Student: What is the starting design, and how does it sit on its target?

Target: MSEAPGVPSGAQQALANARGYFEQQQFGAAETELQQVVSQWPELSGAWLNLAKVQLKLEQPDQAEQSLQQAVTANTKNVFAWNSLGVLLRDQGRFDEAREAYQSALNQWPDFAMGHRNLGILFDLYLHKPEQALHHYREAQALEAEEDRMLKGWIMDLERRL

Starting binder: MRLREILKGLSREEIELVMDVAEDMMFAHYDALTNAPPPKRDRRIESYRKEIAEAVARRAPGKDPESVERLTRAVLDVLRYMLRQQQ

Predicted structure:
Amino acid sequence: MSEAPGVPSGAQQALANARGYFEQQQFGAAETELQQVVSQWPELSGAWLNLAKVQLKLEQPDQAEQSLQQAVTANTKNVFAWNSLGVLLRDQGRFDEAREAYQSALNQWPDFAMGHRNLGILFDLYLHKPEQALHHYREAQALEAEEDRMLKGWIMDLERRL
Amino acid sequence: MRLREILKGLSREEIELVMDVAEDMMFAHYDALTNAPPPKRDRRIESYRKEIAEAVARRAPGKDPESVERLTRAVLDVLRYMLRQQQ
């Protein structure tokens, strides 16, 4: 079999509609379209990811968490869903769960610079583990094409203290 | 091709723009891109070229057409890189 299943045409149209609504900041309408997509095609990890994005704009973090959990269940390789879940969990103060989500993203994409940055921030500011923070900041810096001024500053601050 | 090589020569502002557009495209078209079989994946990415160019132009008003095309090509290359990581 040389083809994977495509995205059904009905899902494609509803996803496009949701994106249009999102760009117009019509988040309720975007949510309605995406809810229809995931109800009919729950295997579409990207649709769950975008539903979570809309739900965060609607200030519905509990629903967004559920949608992100569905996204990673539908496709465990969806690094963007794992990373978004980590950010949401961190913002709720659930730091060990956030670490696990970021680590899951890095298990699928070891060179995911944003994942390393987010894990570094988590270790630095929330878990207070500066050696582990420095490790991930350096991984992130090594993966960027140009030196990130903020990341360089965070590394230098940690190097001075360690 | 590594991400750092794709982005070589771009200014910091251009890198931020390219990565921002690439992430938006991944979110918007995640299922279409990841469900495409590998032989057709590059064609699927290329089919978004016009949409990408428009997104680049919106984020860089006043840039000349050659710069928009260069940044669009960089976004396409970043998408190819990102999708290789999703396999």

Tutor: It is an 87-residue helical minibinder against a Microbulbifer protein, the ancillary SecYEG translocon subunit/cell division coordinator CpoB TPR domain-containing protein. Every structure and outcome here is computed, and none is measured.

The binder's second helix supplies the center of the interface. Its Met26, Phe27 and Tyr30 gather around target Phe80, while its Asp31 hydrogen-bonds to the target backbone from Ser45 to Ala47. Helix 1 lies by target Ala145, helix 3 pairs Glu51 with target Arg19, and helix 4 rests on target Trp109.

Student: The first candidate changes lysine 40 to glutamate, arginine 44 to isoleucine and glutamine 86 to tyrosine. Lys40 touches target Glu3, Arg44 has no steady partner, and Gln86 grazes the target's Lys77 to Phe80 stretch and Trp109. Is affinity likely to rise or fall?

Tutor: Likely to rise, and this becomes the baseline. Glu40 lets go, Ile44 brushes target Pro5, and Tyr86 lies against target Lys77 and hydrogen-bonds to its backbone. That anchor plausibly helps, though the mutations share the credit.

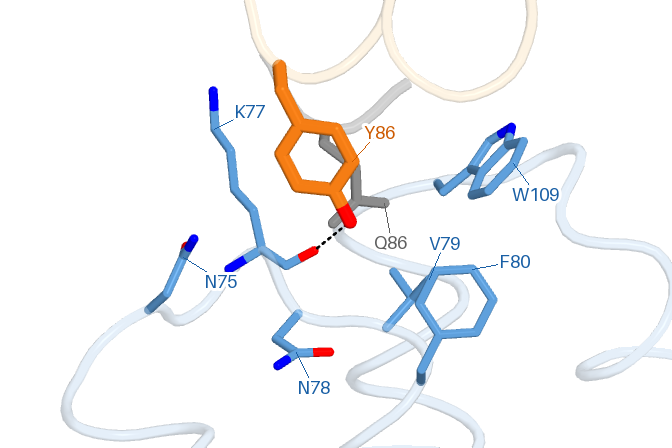
Glutamine 86 to tyrosine near target Lys77 and Trp109, with the old side chain gray, the new one orange and target residues blue. Dashes in these pictures mark polar contacts in a single prediction; a bond that most other predictions lack is treated as absent in the text.

Student: Take alanine 36 to leucine and glutamine 85 to lysine. Ala36 has no regular contact, and Gln85 rests on target Trp109. Does the binder bind better?

Tutor: No, it is predicted to bind far worse, so the baseline stays. Leu36 reaches target Pro5 and Gly6, and Lys85 still meets Trp109. The contacts don't explain the drop.

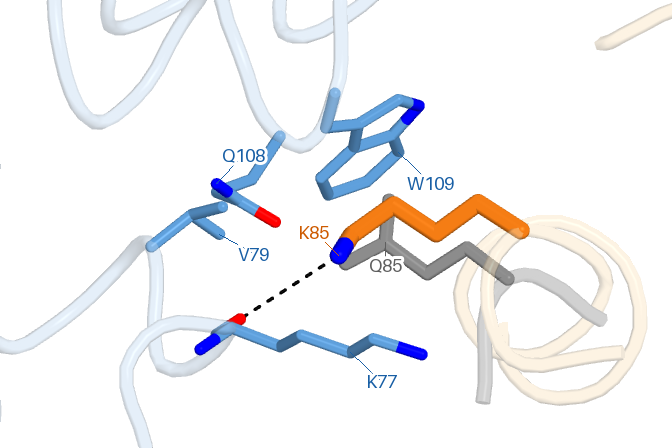
Glutamine 85 to lysine beside target Gln108 and Trp109.

Student: Tyr30 sits against target Gly46, Asn78 and Phe80 and hydrogen-bonds to Asn75, while Tyr86 holds target Lys77. Weaker or stronger with tyrosine 30 to methionine and tyrosine 86 to glutamate?

Tutor: Much weaker in the model, and both are dropped. Met30 touches target Gly46, Leu49 and Phe80, but Glu86 finds no lasting partner. The binder shifts, and its Phe27 leaves Leu49 and Phe80. Removing both rings probably loosens two anchors at once.

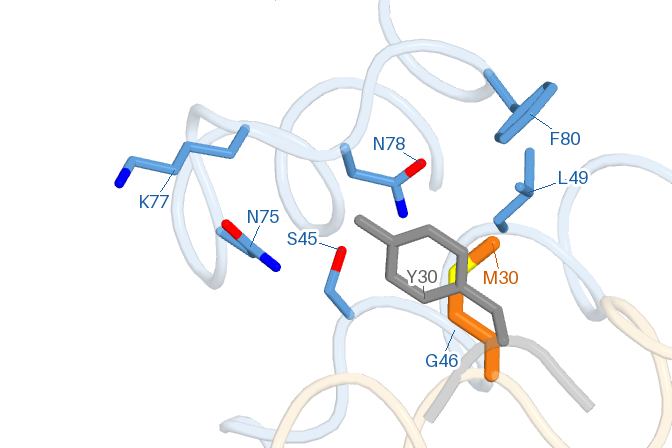
Tyrosine 30 to methionine among target Gly46, Asn78 and Phe80.

Student: Arg4 hydrogen-bonds to the backbone of target Ala142 and touches Ala145, and binder Glu23 skims target Phe80 and Met114. Will the target be held less tightly after arginine 4 to lysine and glutamate 23 to lysine?

Tutor: No, about equally tightly by prediction, and the baseline stands. Lys4 touches Ala142 without the hydrogen bond, and Lys23 settles against Met114. Neither original side chain seems essential here.

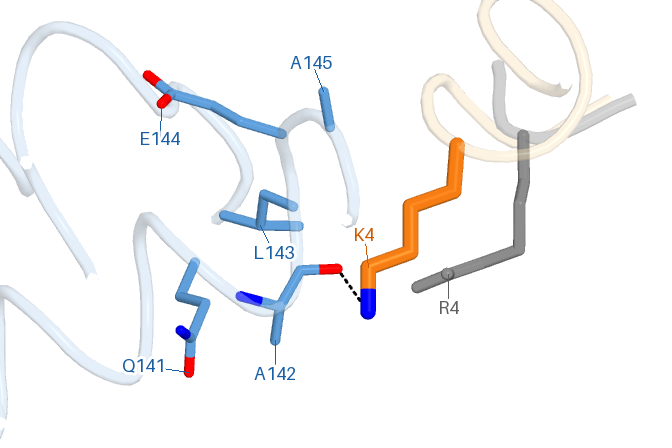
Arginine 4 to lysine near target Ala142 and Ala145.

Student: How would you classify tyrosine 30 to phenylalanine with asparagine 35 to glutamate? Tyr30 has its bond to target Asn75, and Asn35 has one to the backbone of target Gly6.

Tutor: As neutral for predicted affinity, so neither is kept. Both bonds go, but Glu35 still touches Gly6, and Phe30 fits against target Ser45, Gly46, Asn78 and Phe80. The ring may matter more than its hydroxyl.

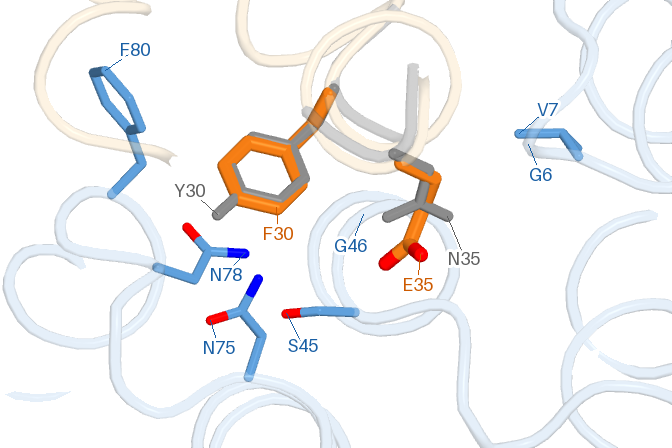
Tyrosine 30 to phenylalanine and asparagine 35 to glutamate, with target Gly6, Asn75 and Phe80.

Student: Now tyrosine 30 to phenylalanine comes with histidine 29 to tyrosine. His29 hydrogen-bonds to target Arg19, and Tyr30 sits as before. Affinity-enhancing, affinity-reducing or neutral?

Tutor: Affinity-enhancing, the model suggests, and both join the baseline. Phe30 keeps the ring's packing, Tyr29 only grazes Arg19, and binder Asp24 gains a salt bridge to target Lys53. The previous candidate hints that Tyr29 contributes, but its light contact doesn't show how.

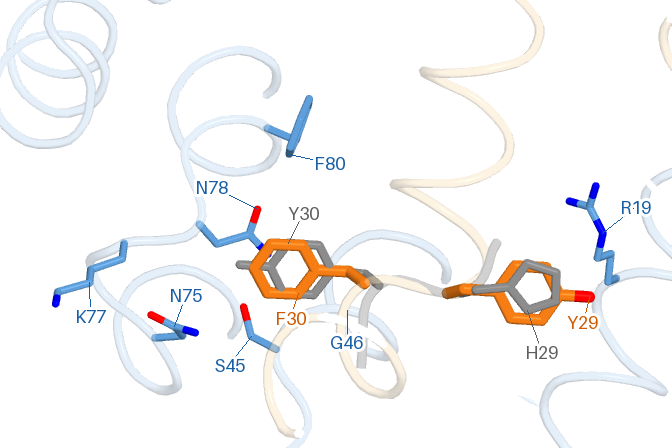
Histidine 29 to tyrosine and tyrosine 30 to phenylalanine, with target Arg19, Gly46 and Phe80.

Student: Leu7 leans on target Ala145, and Leu10 just reaches target Glu146. Would leucine 7 to tyrosine and leucine 10 to histidine gain or lose affinity?

Tutor: Likely neither, and the baseline is unchanged. Tyr7 covers target Glu144 as well as Ala145, while His10 makes no steady contact. This edge appears tolerant.

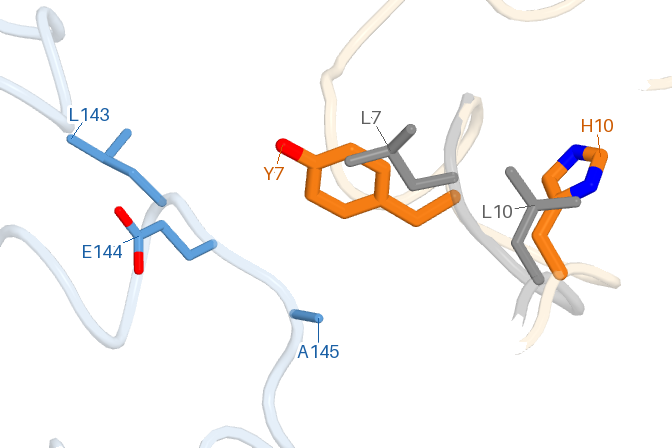
Leucine 7 to tyrosine and leucine 10 to histidine near target Glu144 and Ala145.

Student: Is binding better with arginine 4 to glutamate and arginine 43 to lysine? Arg4 now rests on target Ala145, and Arg43 brushes target Ser2 and Glu3.

Tutor: No, it is computed to be about the same, so neither carries forward. Glu4 still touches Ala145, and Lys43 has no consistent partner. Even reversing the charge at position 4 is tolerated, perhaps because it is peripheral.

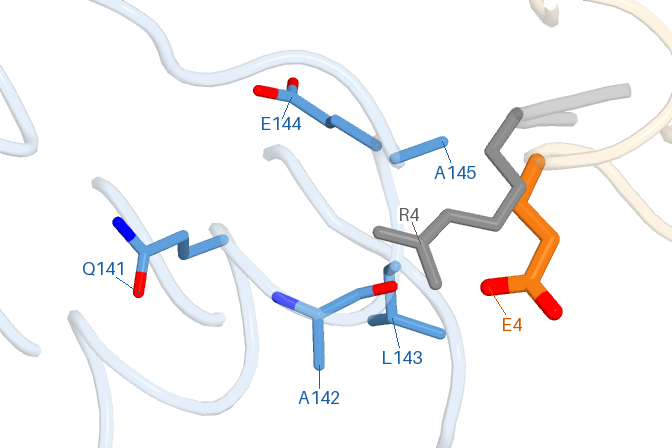
Arginine 4 to glutamate beside target Ala142 and Ala145.

Student: Phe27 contacts target Leu49 and Phe80, with its backbone hydrogen-bonded to target Asn50, and Met82 lies on target Trp109. Weaker or stronger with phenylalanine 27 to serine and methionine 82 to tryptophan?

Tutor: Stronger, by prediction, and this is the new baseline. Ser27 keeps Leu49 and the Asn50 bond and adds a hydrogen bond to target Lys53, which also pairs with binder Glu23 in place of Asp24. Trp82 spans Phe80 and Trp109. The tryptophan may take over covering Phe80 while serine suits the polar neighbors, though neither is tested alone.

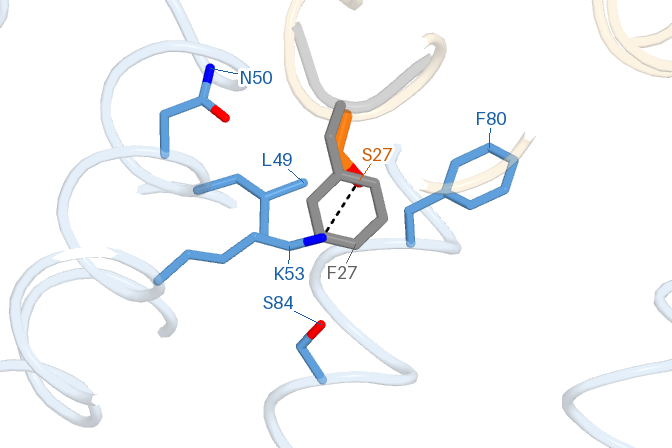
Phenylalanine 27 to serine near target Leu49, Asn50, Lys53 and Phe80.

Student: With Trp82 across those two target rings and Tyr86 on target Lys77, does tryptophan 82 to valine plus tyrosine 86 to tryptophan loosen the hold?

Tutor: Yes, a looser hold is expected, and the baseline stays. Val82 touches both rings but offers less surface. Trp86 meets Lys77 without the backbone hydrogen bond. Either change could be responsible.

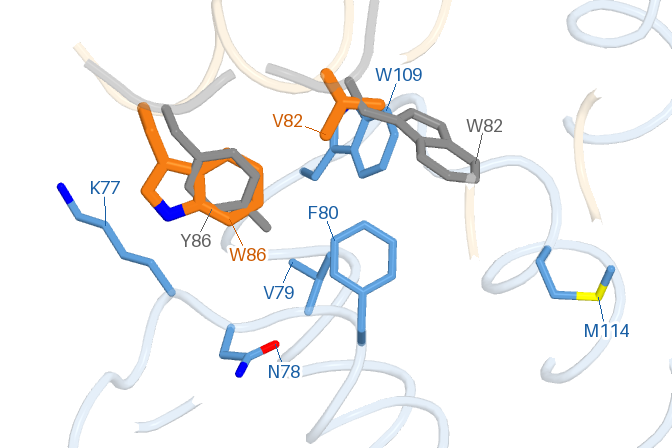
Tryptophan 82 to valine and tyrosine 86 to tryptophan, with target Lys77, Phe80 and Trp109.

Student: Arg43 now bonds to the backbone of target Glu3, as Tyr86 does to that of Lys77. Is arginine 43 to leucine with tyrosine 86 to glutamate enhancing, neutral or detrimental?

Tutor: Strongly detrimental to modelled affinity, and both are discarded. Leu43 loses contact, and Glu86 merely skims target Trp109. The binder moves, breaking salt bridges to target Arg19, Lys53 and Glu146. Again, a nearby lysine apparently isn't enough for glutamate to replace the tyrosine.

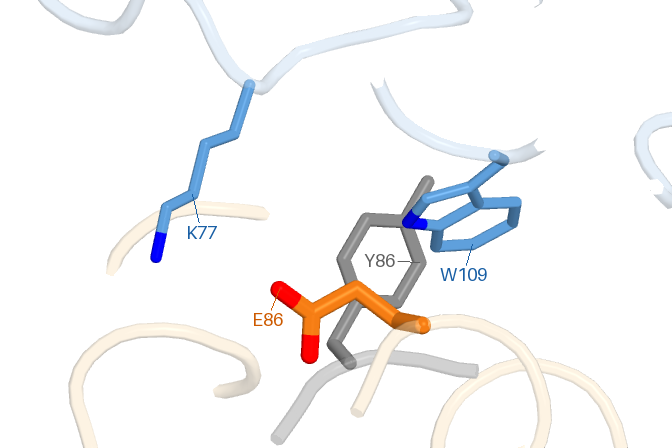
Tyrosine 86 to glutamate near target Lys77 and Trp109, with the old binder laid onto the new pose.

Student: How do you classify serine 47 to alanine with tyrosine 86 to tryptophan? Binder Ser47 has no steady target contact, and Tyr86 holds Lys77.

Tutor: Affinity-reducing in the predictions, so the baseline remains. Ala47 also stays clear, while Trp86 touches target Lys77 and Trp109 without the hydrogen bond. That points toward position 86, where extra bulk seems a poor substitute for the bond.

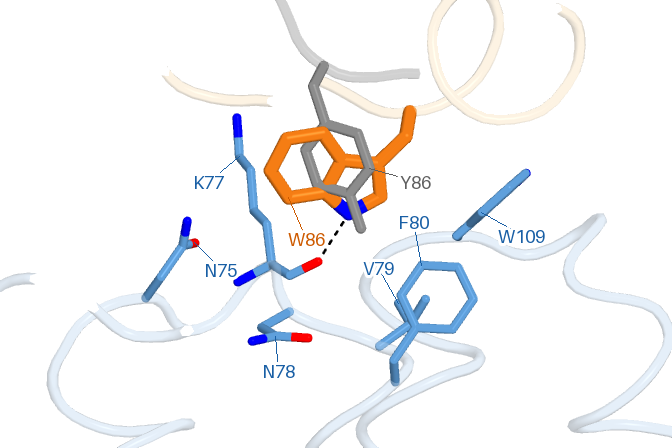
Tyrosine 86 to tryptophan among target Lys77, Val79 and Trp109.

Student: Consider leucine 3 to phenylalanine, methionine 26 to isoleucine and glutamate 51 to aspartate. Leu3 grazes target Ala113, Leu143 and Glu144, Met26 meets target Phe80, and Glu51 pairs with target Arg19. Gain or loss?

Tutor: A likely loss of affinity, and none is kept. Phe3 rests on Glu144, and Ile26 and Asp51 retain their partners. However, binder Glu23 and Ser27 lose their bonds to target Lys53, and binder Asp24 switches to it from Arg19. That disturbed network may be the cost, with no single mutation clearly responsible.

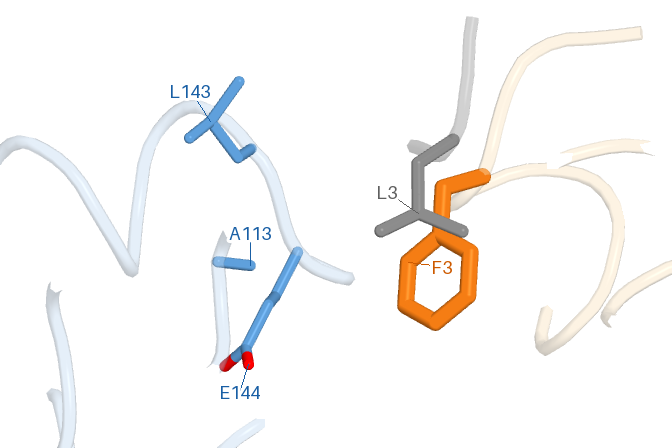
Leucine 3 to phenylalanine near target Ala113, Leu143 and Glu144.

Student: Arg58 forms a salt bridge with target Glu23, and Tyr86 bonds to target Lys77. Does arginine 58 to histidine with tyrosine 86 to phenylalanine improve binding?

Tutor: No, predicted binding is worse, and the baseline holds. His58 hardly reaches Glu23, Phe86 moves to target Trp109, and the binder shifts. The lost salt bridge and missing hydroxyl could both contribute.

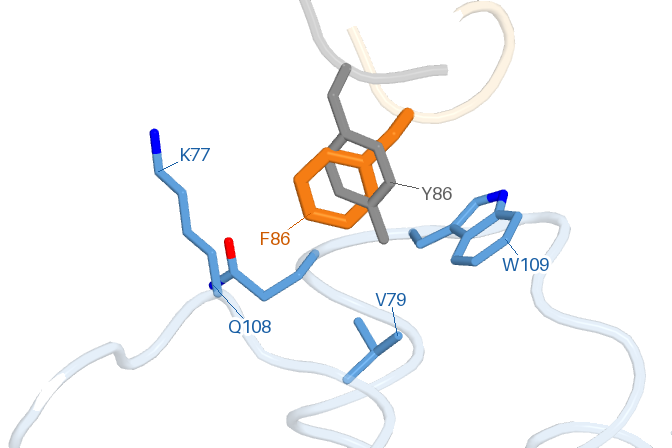
Tyrosine 86 to phenylalanine near target Lys77 and Trp109, with the old binder laid onto the new pose.

Student: Pro37 lightly touches target Pro5, and Glu51 pairs with target Arg19. Weaker or stronger with proline 37 to threonine and glutamate 51 to serine?

Tutor: Weaker, as computed, so both are left out. Neither new residue keeps a steady contact, and binder Asn35 loses its bond to target Gly6. Serine cannot balance Arg19's charge, and removing proline may loosen the binder's loop.

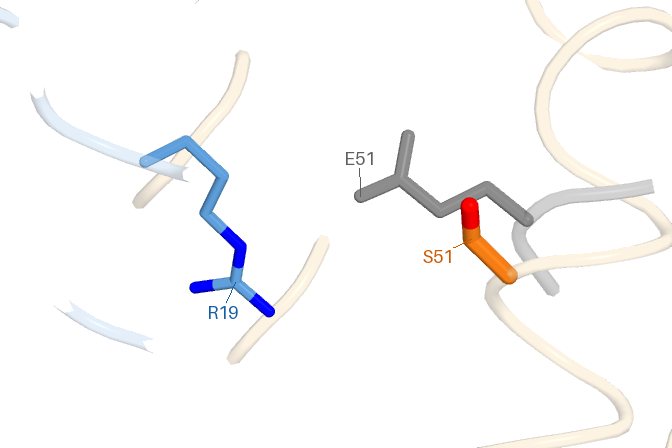
Glutamate 51 to serine beside target Arg19.

Student: Which design comes out best overall?

Tutor: The ninth candidate, which carries Ser27, Tyr29, Phe30, Glu40, Ile44, Trp82 and Tyr86. It is predicted to bind far better than the start, with a confidently modelled interface.

Final binder: MRLREILKGLSREEIELVMDVAEDMMSAYFDALTNAPPPERDRIIESYRKEIAEAVARRAPGKDPESVERLTRAVLDVLRYWLRQYQ

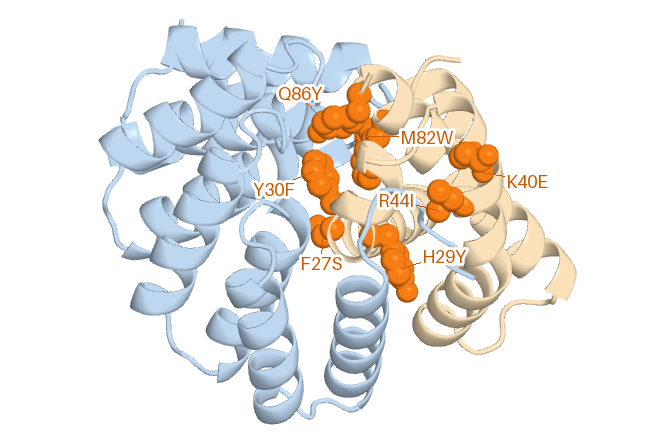
The final complex, with the target pale blue, the binder pale orange and side chains that differ from the start as orange spheres.

Student: What does this target want from a binder?

Tutor: The predictions favor nonpolar cover for target Phe80 from binder Met26, an aromatic ring at 30 and Trp82, which also reaches target Trp109. They favor tyrosine at 86, apparently for both its packing and its bond to the Lys77 backbone.

Around that core, the best model has Asp31 bonding to the target backbone, Tyr29 against target Arg19, and a small polar Ser27 alongside Trp82. Charges are matched: binder Glu23 to target Lys53, Asp24 and Glu51 to target Arg19, and Arg58 to target Glu23. Binder positions 4, 7 and 10 look forgiving.

The predictions discourage glutamate, tryptophan or phenylalanine at 86, leucine at 36 together with lysine at 85, and giving up the salt bridges at 51 and 58. Each warning comes from combined mutations, so the blame on any one residue remains an inference.